Scientist: The target is a POTRA domain-containing protein from a Marinimicrobia bacterium, possibly just one domain of it, and the binder is a nanobody.

Target: MKNILARGGIEFIAVLFGISGSLYIDDLQNQNEMKVQISKSMHALIGELSANSQQLSKLEDKLIKDLPELDKLIKKDSIEYWTPVDLDMRIFKAFTNWGRPLNRVVFNSIESSGLIYNINDDSLRNEIINLYENTYSRFDYVVDYELTDIKKLDNTYVKAFILKDDPKSISWIIDWSIKANRDQLKKNQLLMNHFIISRANKRILQKIIPLQKQSTQSLISRIKNHSIFIKDLKVE

Starting nanobody: EVKLVESGGGLVQPGGSLRLSCAASGSDDTILLMGWYRQTPGKQRDLVADITIDGGTNYGDSVKGRFTISRDNTKNTVYLQMNSLKPEDTAVYYCYGMTDWYDFYWGQGTQVTVSS

Modelled complex:
């Protein structure tokens, strides 16, 4: 419930569910309330965009740090210099997906309520929609592809290593890998094929991140500089 | 960047007890796994014990029944209660942790010496 999925999303959900209703269009007072509701939604959207930008940067940093280590594992380069624990940690990371779907809860709420169509700047509205429906969707496809490939290759991990007892902890996966891993790395081509596929998926993630980050930051700046954004608005 | 700080090491006679602590700081990331490895000079690090955020524990064969690992998630702190200590338990004990991004971190180590 809490995890990385909960850090930003719950605060913004409460803001959005108050937006729908047939009354908010007709009166001069309703027009002012509409401007306030649009601006509250833009503050929430900036929060979501900022969280997505941070998530992309964290993934990019992980890829810079860990892809070279995965490459060394595949090439068996420097493997004799790693301790058994370091080797197991690298093998564990090679069997995990590193991509995370981008958050779109705020966007979905703004879209489903119809509020997005009350943004009277067609260019801005279309940029918001294009980011989520095109740019982010391309990223999320790659993330899902990585996850799907990892799931298909879990059987290789289980078959290559003997699991101890009834595991209730991530730690025993790491522990038993030490005992078998050097022999398996030398002999098991199916294991090496998995590492090669894992690296390929992670390289694709690395290639697509710059566009995702640039588009996200560009939209944040665009919204903050737009007249619909009321800078002093407090979300209560 | 997670920072791990160990405490509680020292000199103890055979049959004695020590309690190690390790506190994690420096990151907002969830720390899924915390635990201890130990190393004697000239040898590789061996698993002592670790514990997941959900309370699942794992122990090295040589310490089962003598050592107990526990965790306070509100303080991001792991504890190792070491009872019935033997000269063979003499080592540098390293705290380690893994975040929910699967990054691994090590402490600098604390010396435990079991000697009469």
């Amino acid at each position: 419930m809490k995890n990385i999925l909960a850090r930003g999303g719950i605060e913004f959900i409460a803001v959005l569910f108050g937006i729908s209703g047939s009354l908010y269009i007709d009166d001069l007072q309703n027009q002012n309330e509409m401007k306030v509701q649009i601006s509250k939604s833009m503050h929430a959207l900036i929060g979501e965009l900022s969280a997505n930008s941070q998530q992309l940067s964290k993934l990019e940093d992980k890829l810079i740090k860990d892809l070279p280590e995965l490459d060394k594992l595949i090439k068996k380069d420097s493997i004799e210099y790693w301790t058994p624990v370091d080797l197991d940690m690298r093998i564990f990371k090679a069997f995990t997906n590193w991509g995370r779907p981008l958050n779109r809860v705020v966007f979905n709420s703004i879209e489903s309520s119809g509020l997005i169509y009350n943004i009277n700047d067609d260019s801005l509205r279309n940029e918001i929609i294009n980011l989520y429906e095109n740019t982010y969707s391309r990223f999320d496809y790659v993330v899902d592809y990585e996850l799907t490939d990892i799931k298909k290759l879990d059987n290789t991990y289980v078959k290559a290593f003997i699991l101890k007892d009834d595991p209730k902890s991530i730690s025993w996966i790491i522990d038993w890998s030490i005992k078998a891993n050097r022999d398996q790395l030398k002999k098991n081509q199916l294991l090496m094929n998995h590492f090669i596929i894992s690296r390929a998926n992670k390289r694709i993630l690395q290639k697509i991140i710059p566009l995702q980050k640039q588009s996200t930051q560009s939209l944040i700046s665009r919204i903050k500089n737009h007249s619909i954004f009321i800078k002093d608005l407090k979300v209560e | 960047e997670v920072k791990l700080v160990e405490s509680g090491g020292g000199l103890v006679q055979p049959g004695g007890s020590l309690r190690l602590s390790c506190a994690a700081s420096g990151s907002d990331d969830t720390i899924l796994l915390m635990g201890w490895y130990r190393q004697t000079p000239g040898k590789q690090r061996d698993l002592v014990a670790d514990i997941t955020i959900d309370g699942g524990t794992n122990y090295g064969d040589s310490v089962k029944g003598r050592f107990t690992i526990s965790r306070d998630n509100t303080k991001n702190t792991v504890y190792l209660q070491m009872n019935s200590l033997k000269p063979e338990d003499t080592a540098v004990y390293y705290c380690y942790g893994m975040t929910d991004w699967y990054d691994f971190y090590w402490g600098q180590g604390t010396q435990v010496t079991v000697s009469s």

Where does it sit?

Colleague: Against target helices bearing Lys58, Lys62, Lys65, Met89 and Phe92, and a neighbouring stretch around Ile170 and Ile174. Every structure and outcome here is computed, not measured. Numbering runs sequentially along each chain, without an antibody scheme.

Scientist: The binder's CDR3 residue Phe104 rests against target Met89, Phe92, Lys93 and Ile174. How does binding shift, if at all, with Phe104Leu?

Colleague: Sharply downward, by prediction, and no reliable pose emerges. Leucine is hydrophobic too, but probably cannot fill the space of a flat aromatic ring.

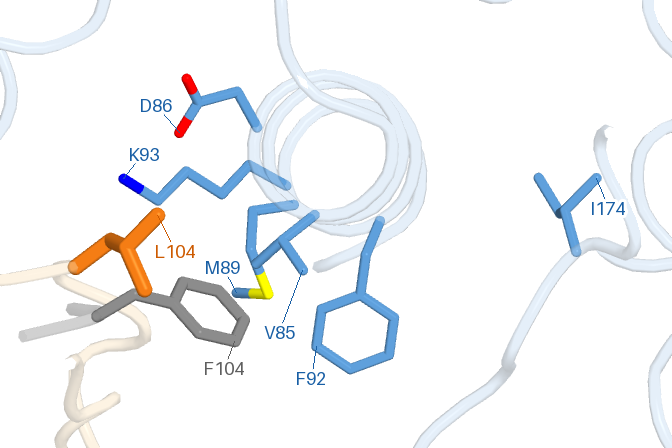
Phe104Leu near target Met89, Phe92, Lys93 and Ile174, with the old side chain gray, the new one orange and target residues blue. Throughout, dashed lines are the polar contacts of just the one model drawn; the text goes by what most predictions agree on, which may be fewer bonds.

Scientist: Nearby, binder Tyr102 lies on target Phe92 and Thr96. Does Tyr102Met+Phe104Trp favour or disfavour binding?

Colleague: It disfavours predicted binding and leaves the pose uncertain. Methionine gives up a ring and tryptophan may crowd its neighbours, but their effects can't be separated.

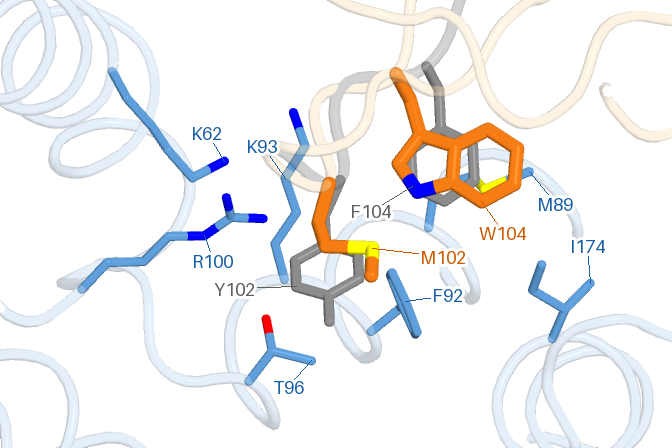
Tyr102Met+Phe104Trp near target Met89, Phe92, Lys93 and Thr96.

Scientist: Gly56, in CDR2, has no lasting target contact. Is the binder improved by Gly56Pro?

Colleague: It appears not; predicted binding is about the same. Proline makes no steady contact either. The pose moves, losing contacts with target Ile170 and Ser171, which suggests those are dispensable.

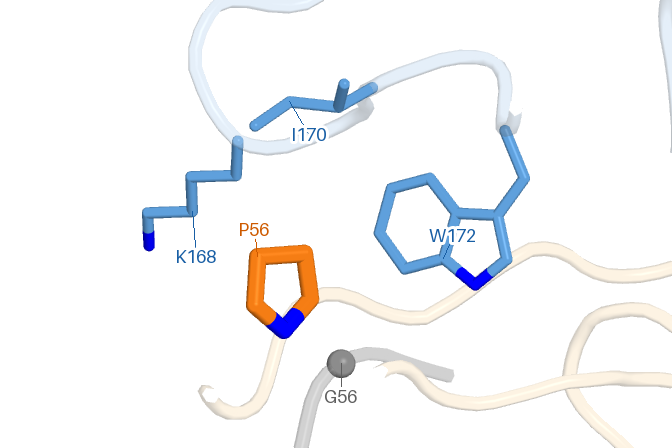
Gly56Pro near target Lys168, Ile170 and Trp172.

Scientist: CDR1's Leu32 leans on target Ile170, and CDR3's Asp100 has a backbone hydrogen bond with target Arg100. Does Leu32Ile+Asp100Gln bind less or more avidly than the incumbent, our best design so far?

Colleague: Far less avidly, as modelled, with no dependable placement. Isoleucine branches closer to the backbone, and glutamine removes a negative charge near an arginine. Either could be responsible.

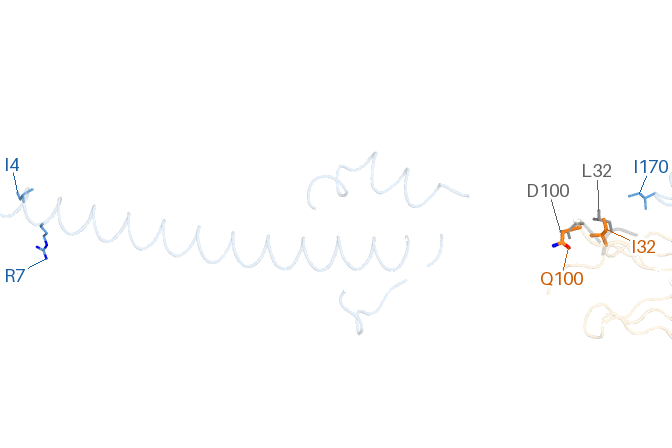
Leu32Ile+Asp100Gln with target Ile4, Arg7 and Ile170.

Scientist: Back at the binder's uncontacted Gly56, does Gly56Ser cost us anything?

Colleague: No, predicted binding holds. Serine only grazes target Lys168. With proline also tolerated, this position seems peripheral.

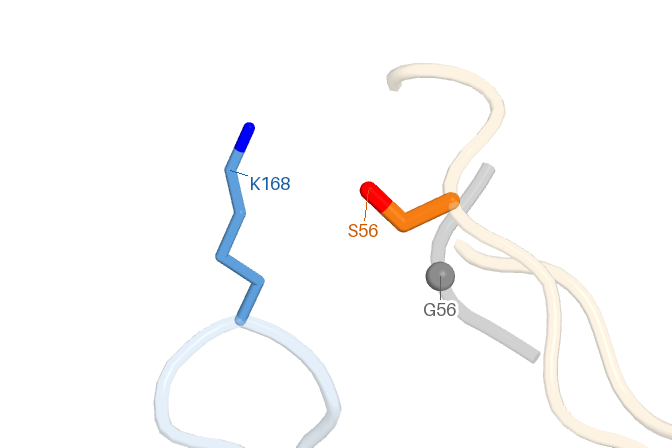
Gly56Ser beside target Lys168.

Scientist: CDR3's Asp103 forms salt bridges with target Lys62 and Lys65, though it is also near target Asp66. Is Asp103Ser stronger or weaker?

Colleague: Much weaker in the prediction, with no settled pose. Serine is short and neutral, so losing the attraction to the lysines probably outweighs any relief from Asp66's repulsion.

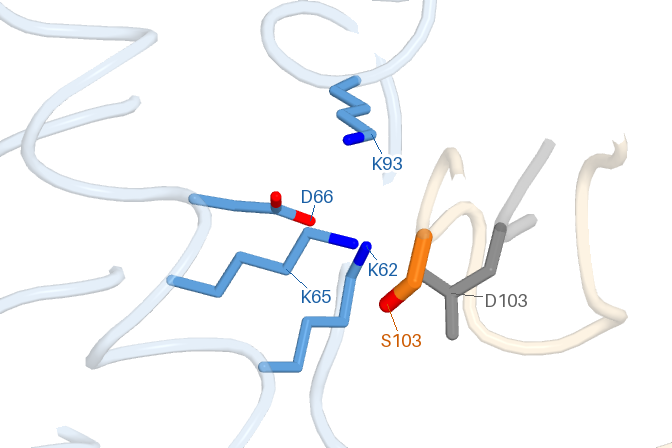
Asp103Ser among target Lys62, Lys65, Asp66 and Lys93.

Scientist: Take that same lysine-paired aspartate along with CDR3's Thr99, which has no steady contact. How does Thr99Asp+Asp103Glu shift binding?

Colleague: Predicted binding shifts upward, and this becomes the incumbent. Glu103 keeps the salt bridges and adds target Lys93, while remaining near Asp66. Binder Asp99 makes no steady contact, and binder Met98 leaves target Ile170. Glutamate's longer reach is a plausible reason, but neither change appears alone.

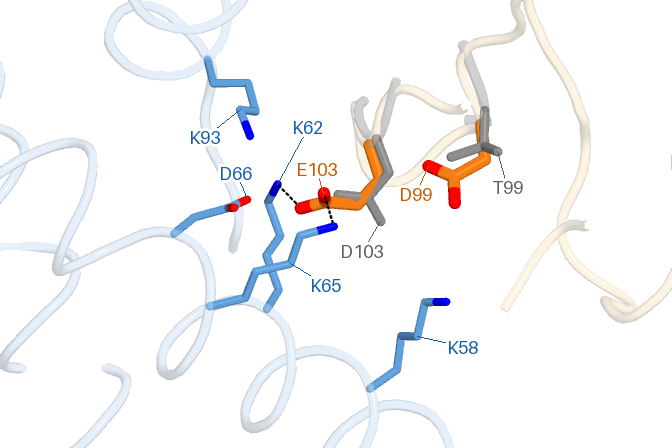
Thr99Asp+Asp103Glu with target Lys58, Lys62, Lys65, Asp66 and Lys93.

Scientist: Binder Tyr96, at the base of CDR3, has no consistent target contact. Does Tyr96Ser favour or disfavour binding?

Colleague: It is predicted to disfavour it heavily, and no credible pose forms. Contacts don't explain that; perhaps the ring supports the loop's shape.

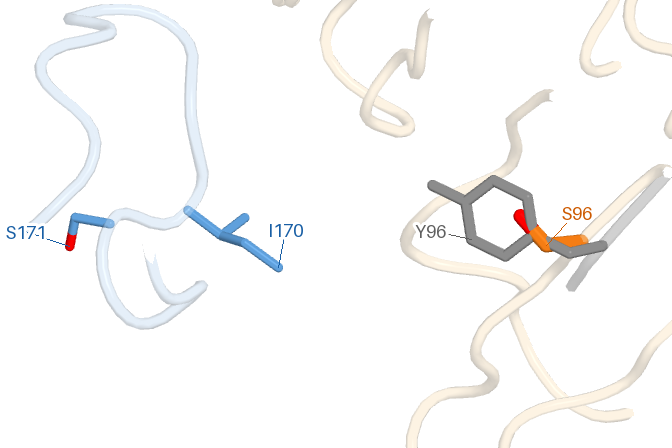
Tyr96Ser with target Ile170 and Ser171.

Scientist: CDR1's Asp29 makes a salt bridge with target Lys58. Is the binder improved by Asp29Tyr?

Colleague: It appears not; modelled binding worsens. Tyrosine lies against Lys58 but cannot pair with its charge. A salt bridge the incumbent has between binder Asp100 and target Arg100 also goes. Packing seems a poor substitute for charge here.

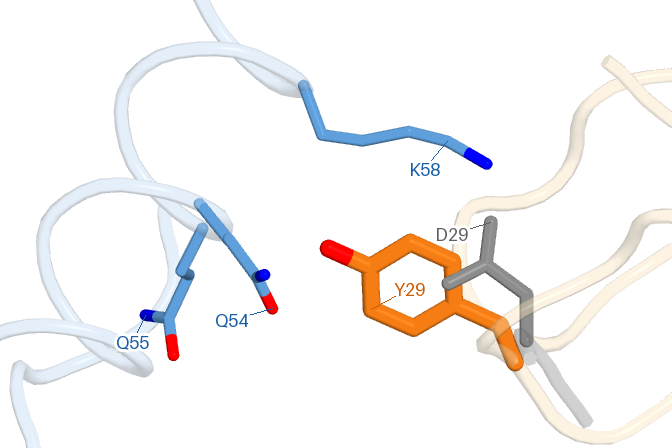
Asp29Tyr near target Gln54, Gln55 and Lys58.

Scientist: CDR3's Trp101 nestles against target Gln55, Lys58, Leu59 and Arg100, with a backbone hydrogen bond to Lys62. Binder Tyr102 still touches target Phe92 and Thr96. Does Trp101Met+Tyr102Gln bind less or more avidly than the incumbent?

Colleague: Far less avidly, by prediction, and its placement is unresolved. Both rings are gone, and thinner, flexible side chains probably can't cover the same surface.

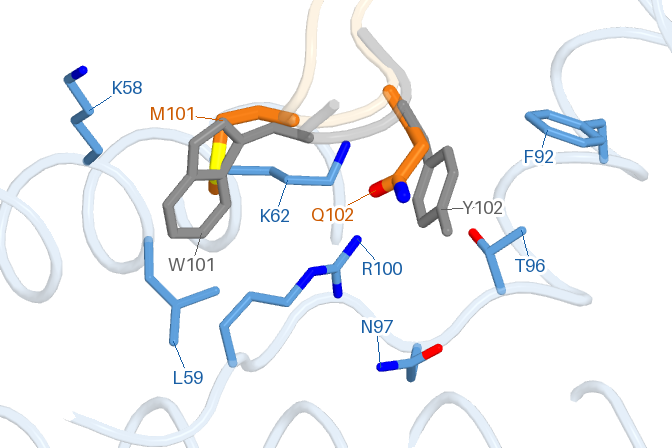
Trp101Met+Tyr102Gln near target Lys58, Leu59, Phe92, Thr96 and Arg100.

Scientist: Does Tyr102Gln alone, replacing the ring on target Phe92 and Thr96, cost us anything?

Colleague: Yes, predicted binding is lost, though less than with the pair, which suggests Trp101 matters in its own right. Glutamine touches the same target residues, presumably less snugly. The pose shifts, binder Leu33 meets target Ile174, and binder Asp100 loses its salt bridge to target Arg100.

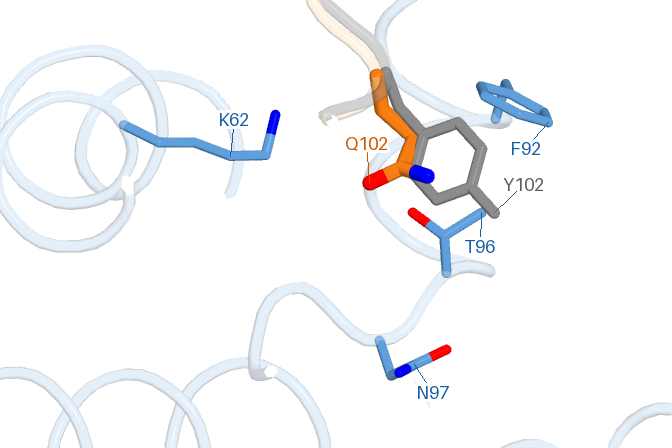
Tyr102Gln near target Lys62, Phe92, Thr96 and Asn97.

Scientist: CDR2's Tyr59 has no regular contact with the target. Is Tyr59Ala stronger or weaker?

Colleague: Neither; the predictions are about equal. Alanine makes no contact either, and binder Phe104 loses touch with target Lys93 at no evident cost. Unlike binder Tyr96, this ring seems expendable.

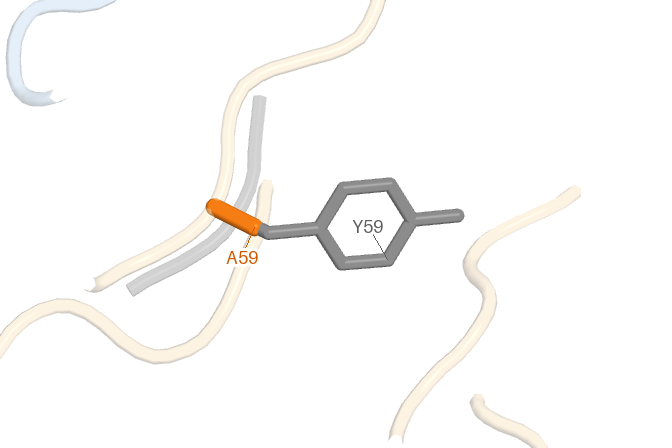
Tyr59Ala, with no target residue close enough to draw.

Scientist: CDR1's Leu33 sits against target Ser171. How does binding shift with Leu33Arg?

Colleague: Upward, as computed, making this the incumbent. Arginine hydrogen-bonds to the backbone of target Ile174 and Trp176. The pose adjusts, binder Phe104 gains target Ile178, and binder Asp100's salt bridge is lost. A long hydrogen-bond donor probably suits exposed backbone carbonyls better than leucine does.

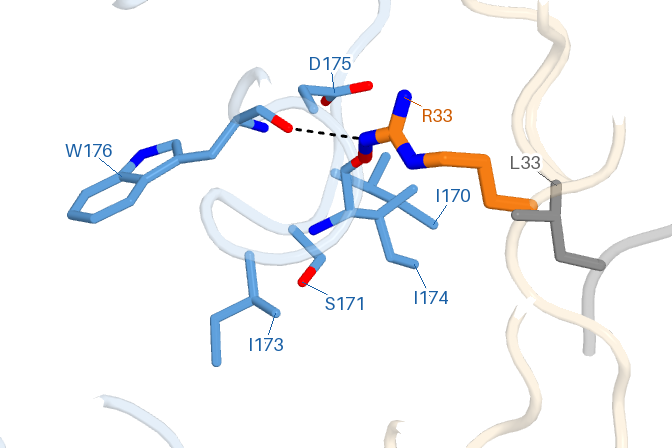
Leu33Arg near target Ser171, Ile174, Asp175 and Trp176.

Scientist: CDR2's Asp54 now touches target Ile170 and lies close to target Asp175. Does Asp54His favour or disfavour binding?

Colleague: It favours predicted binding and is carried forward. Histidine packs against target Ile170, Ile174 and Asp175, and hydrogen-bonds to Asp175. The gain likely comes from replacing a repelling negative charge with a ring that can both pack and donate a hydrogen bond.

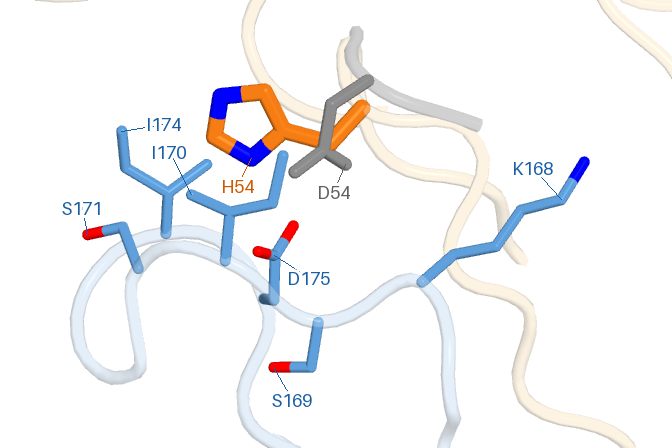
Asp54His near target Ile170, Ile174 and Asp175.

Scientist: Binder Leu32 now rests on target Ile174, and binder Glu103 pairs with target Lys62, Lys65 and Lys93. Is the binder improved by Leu32Ile+Glu103Phe?

Colleague: It appears not; predicted binding falls steeply, with no trustworthy pose. Phenylalanine cannot form salt bridges, which echoes the serine result. But Leu32Ile features in both of its poor variants only alongside another change, so its share is unknown.

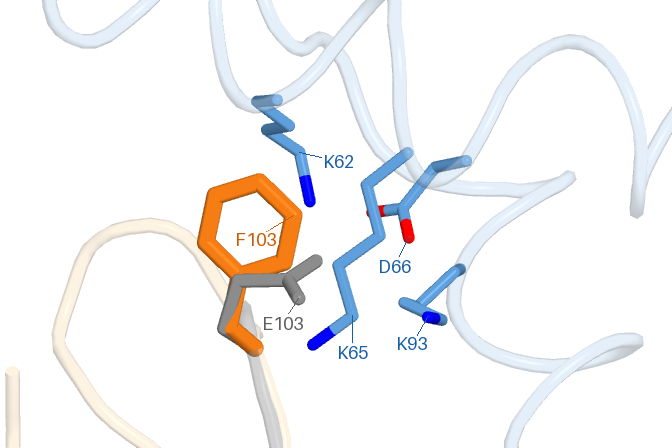
Glu103Phe laid onto the earlier design's pose, with target Lys62, Lys65, Asp66 and Lys93.

Scientist: CDR3's Met98 lies against target Phe92. Does Met98Phe bind less or more avidly than the incumbent?

Colleague: Less avidly, in the prediction. The ring still touches Phe92, but binder His54 loses its packing and hydrogen bond with target Asp175. The stiffer, bulkier side chain may disturb the fit elsewhere.

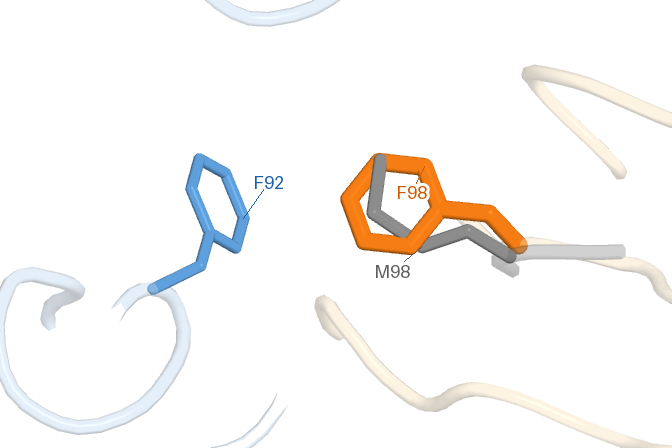
Met98Phe beside target Phe92.

Scientist: Which design is best overall?

Colleague: The one carrying Leu33Arg+Asp54His+Thr99Asp+Asp103Glu. It is predicted to bind far better than the start, with moderate confidence in the interface.

Final nanobody: EVKLVESGGGLVQPGGSLRLSCAASGSDDTILRMGWYRQTPGKQRDLVADITIHGGTNYGDSVKGRFTISRDNTKNTVYLQMNSLKPEDTAVYYCYGMDDWYEFYWGQGTQVTVSS

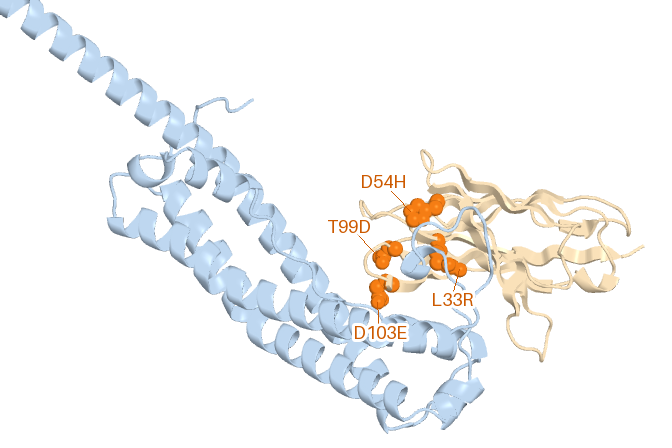
The whole final complex, with the target pale blue, the binder pale orange and side chains that differ from the start as orange spheres.

Scientist: So what does this target want from a binder?

Colleague: The predictions favour an aromatic CDR3: Trp101 against the target's Gln55 to Lys62 stretch, Tyr102 by target Thr96, and Phe104 on target Met89 and Phe92. Binder Tyr96, which touches target Met89 in the final design, should stay too.

They favour acidic side chains facing the target's lysines, at binder position 29 for Lys58 and at 103 for Lys62, Lys65 and Lys93, where the best design has glutamate. Around target Ile174 to Trp176, they favour hydrogen-bond donors, namely binder Arg33 and His54. Binder positions 56 and 59 tolerate the changes tried.

They argue against replacing those CDR3 rings, neutralising the acids at 29 and 103, placing a negative charge beside target Asp175, or swapping the binder's flexible Met98 for phenylalanine.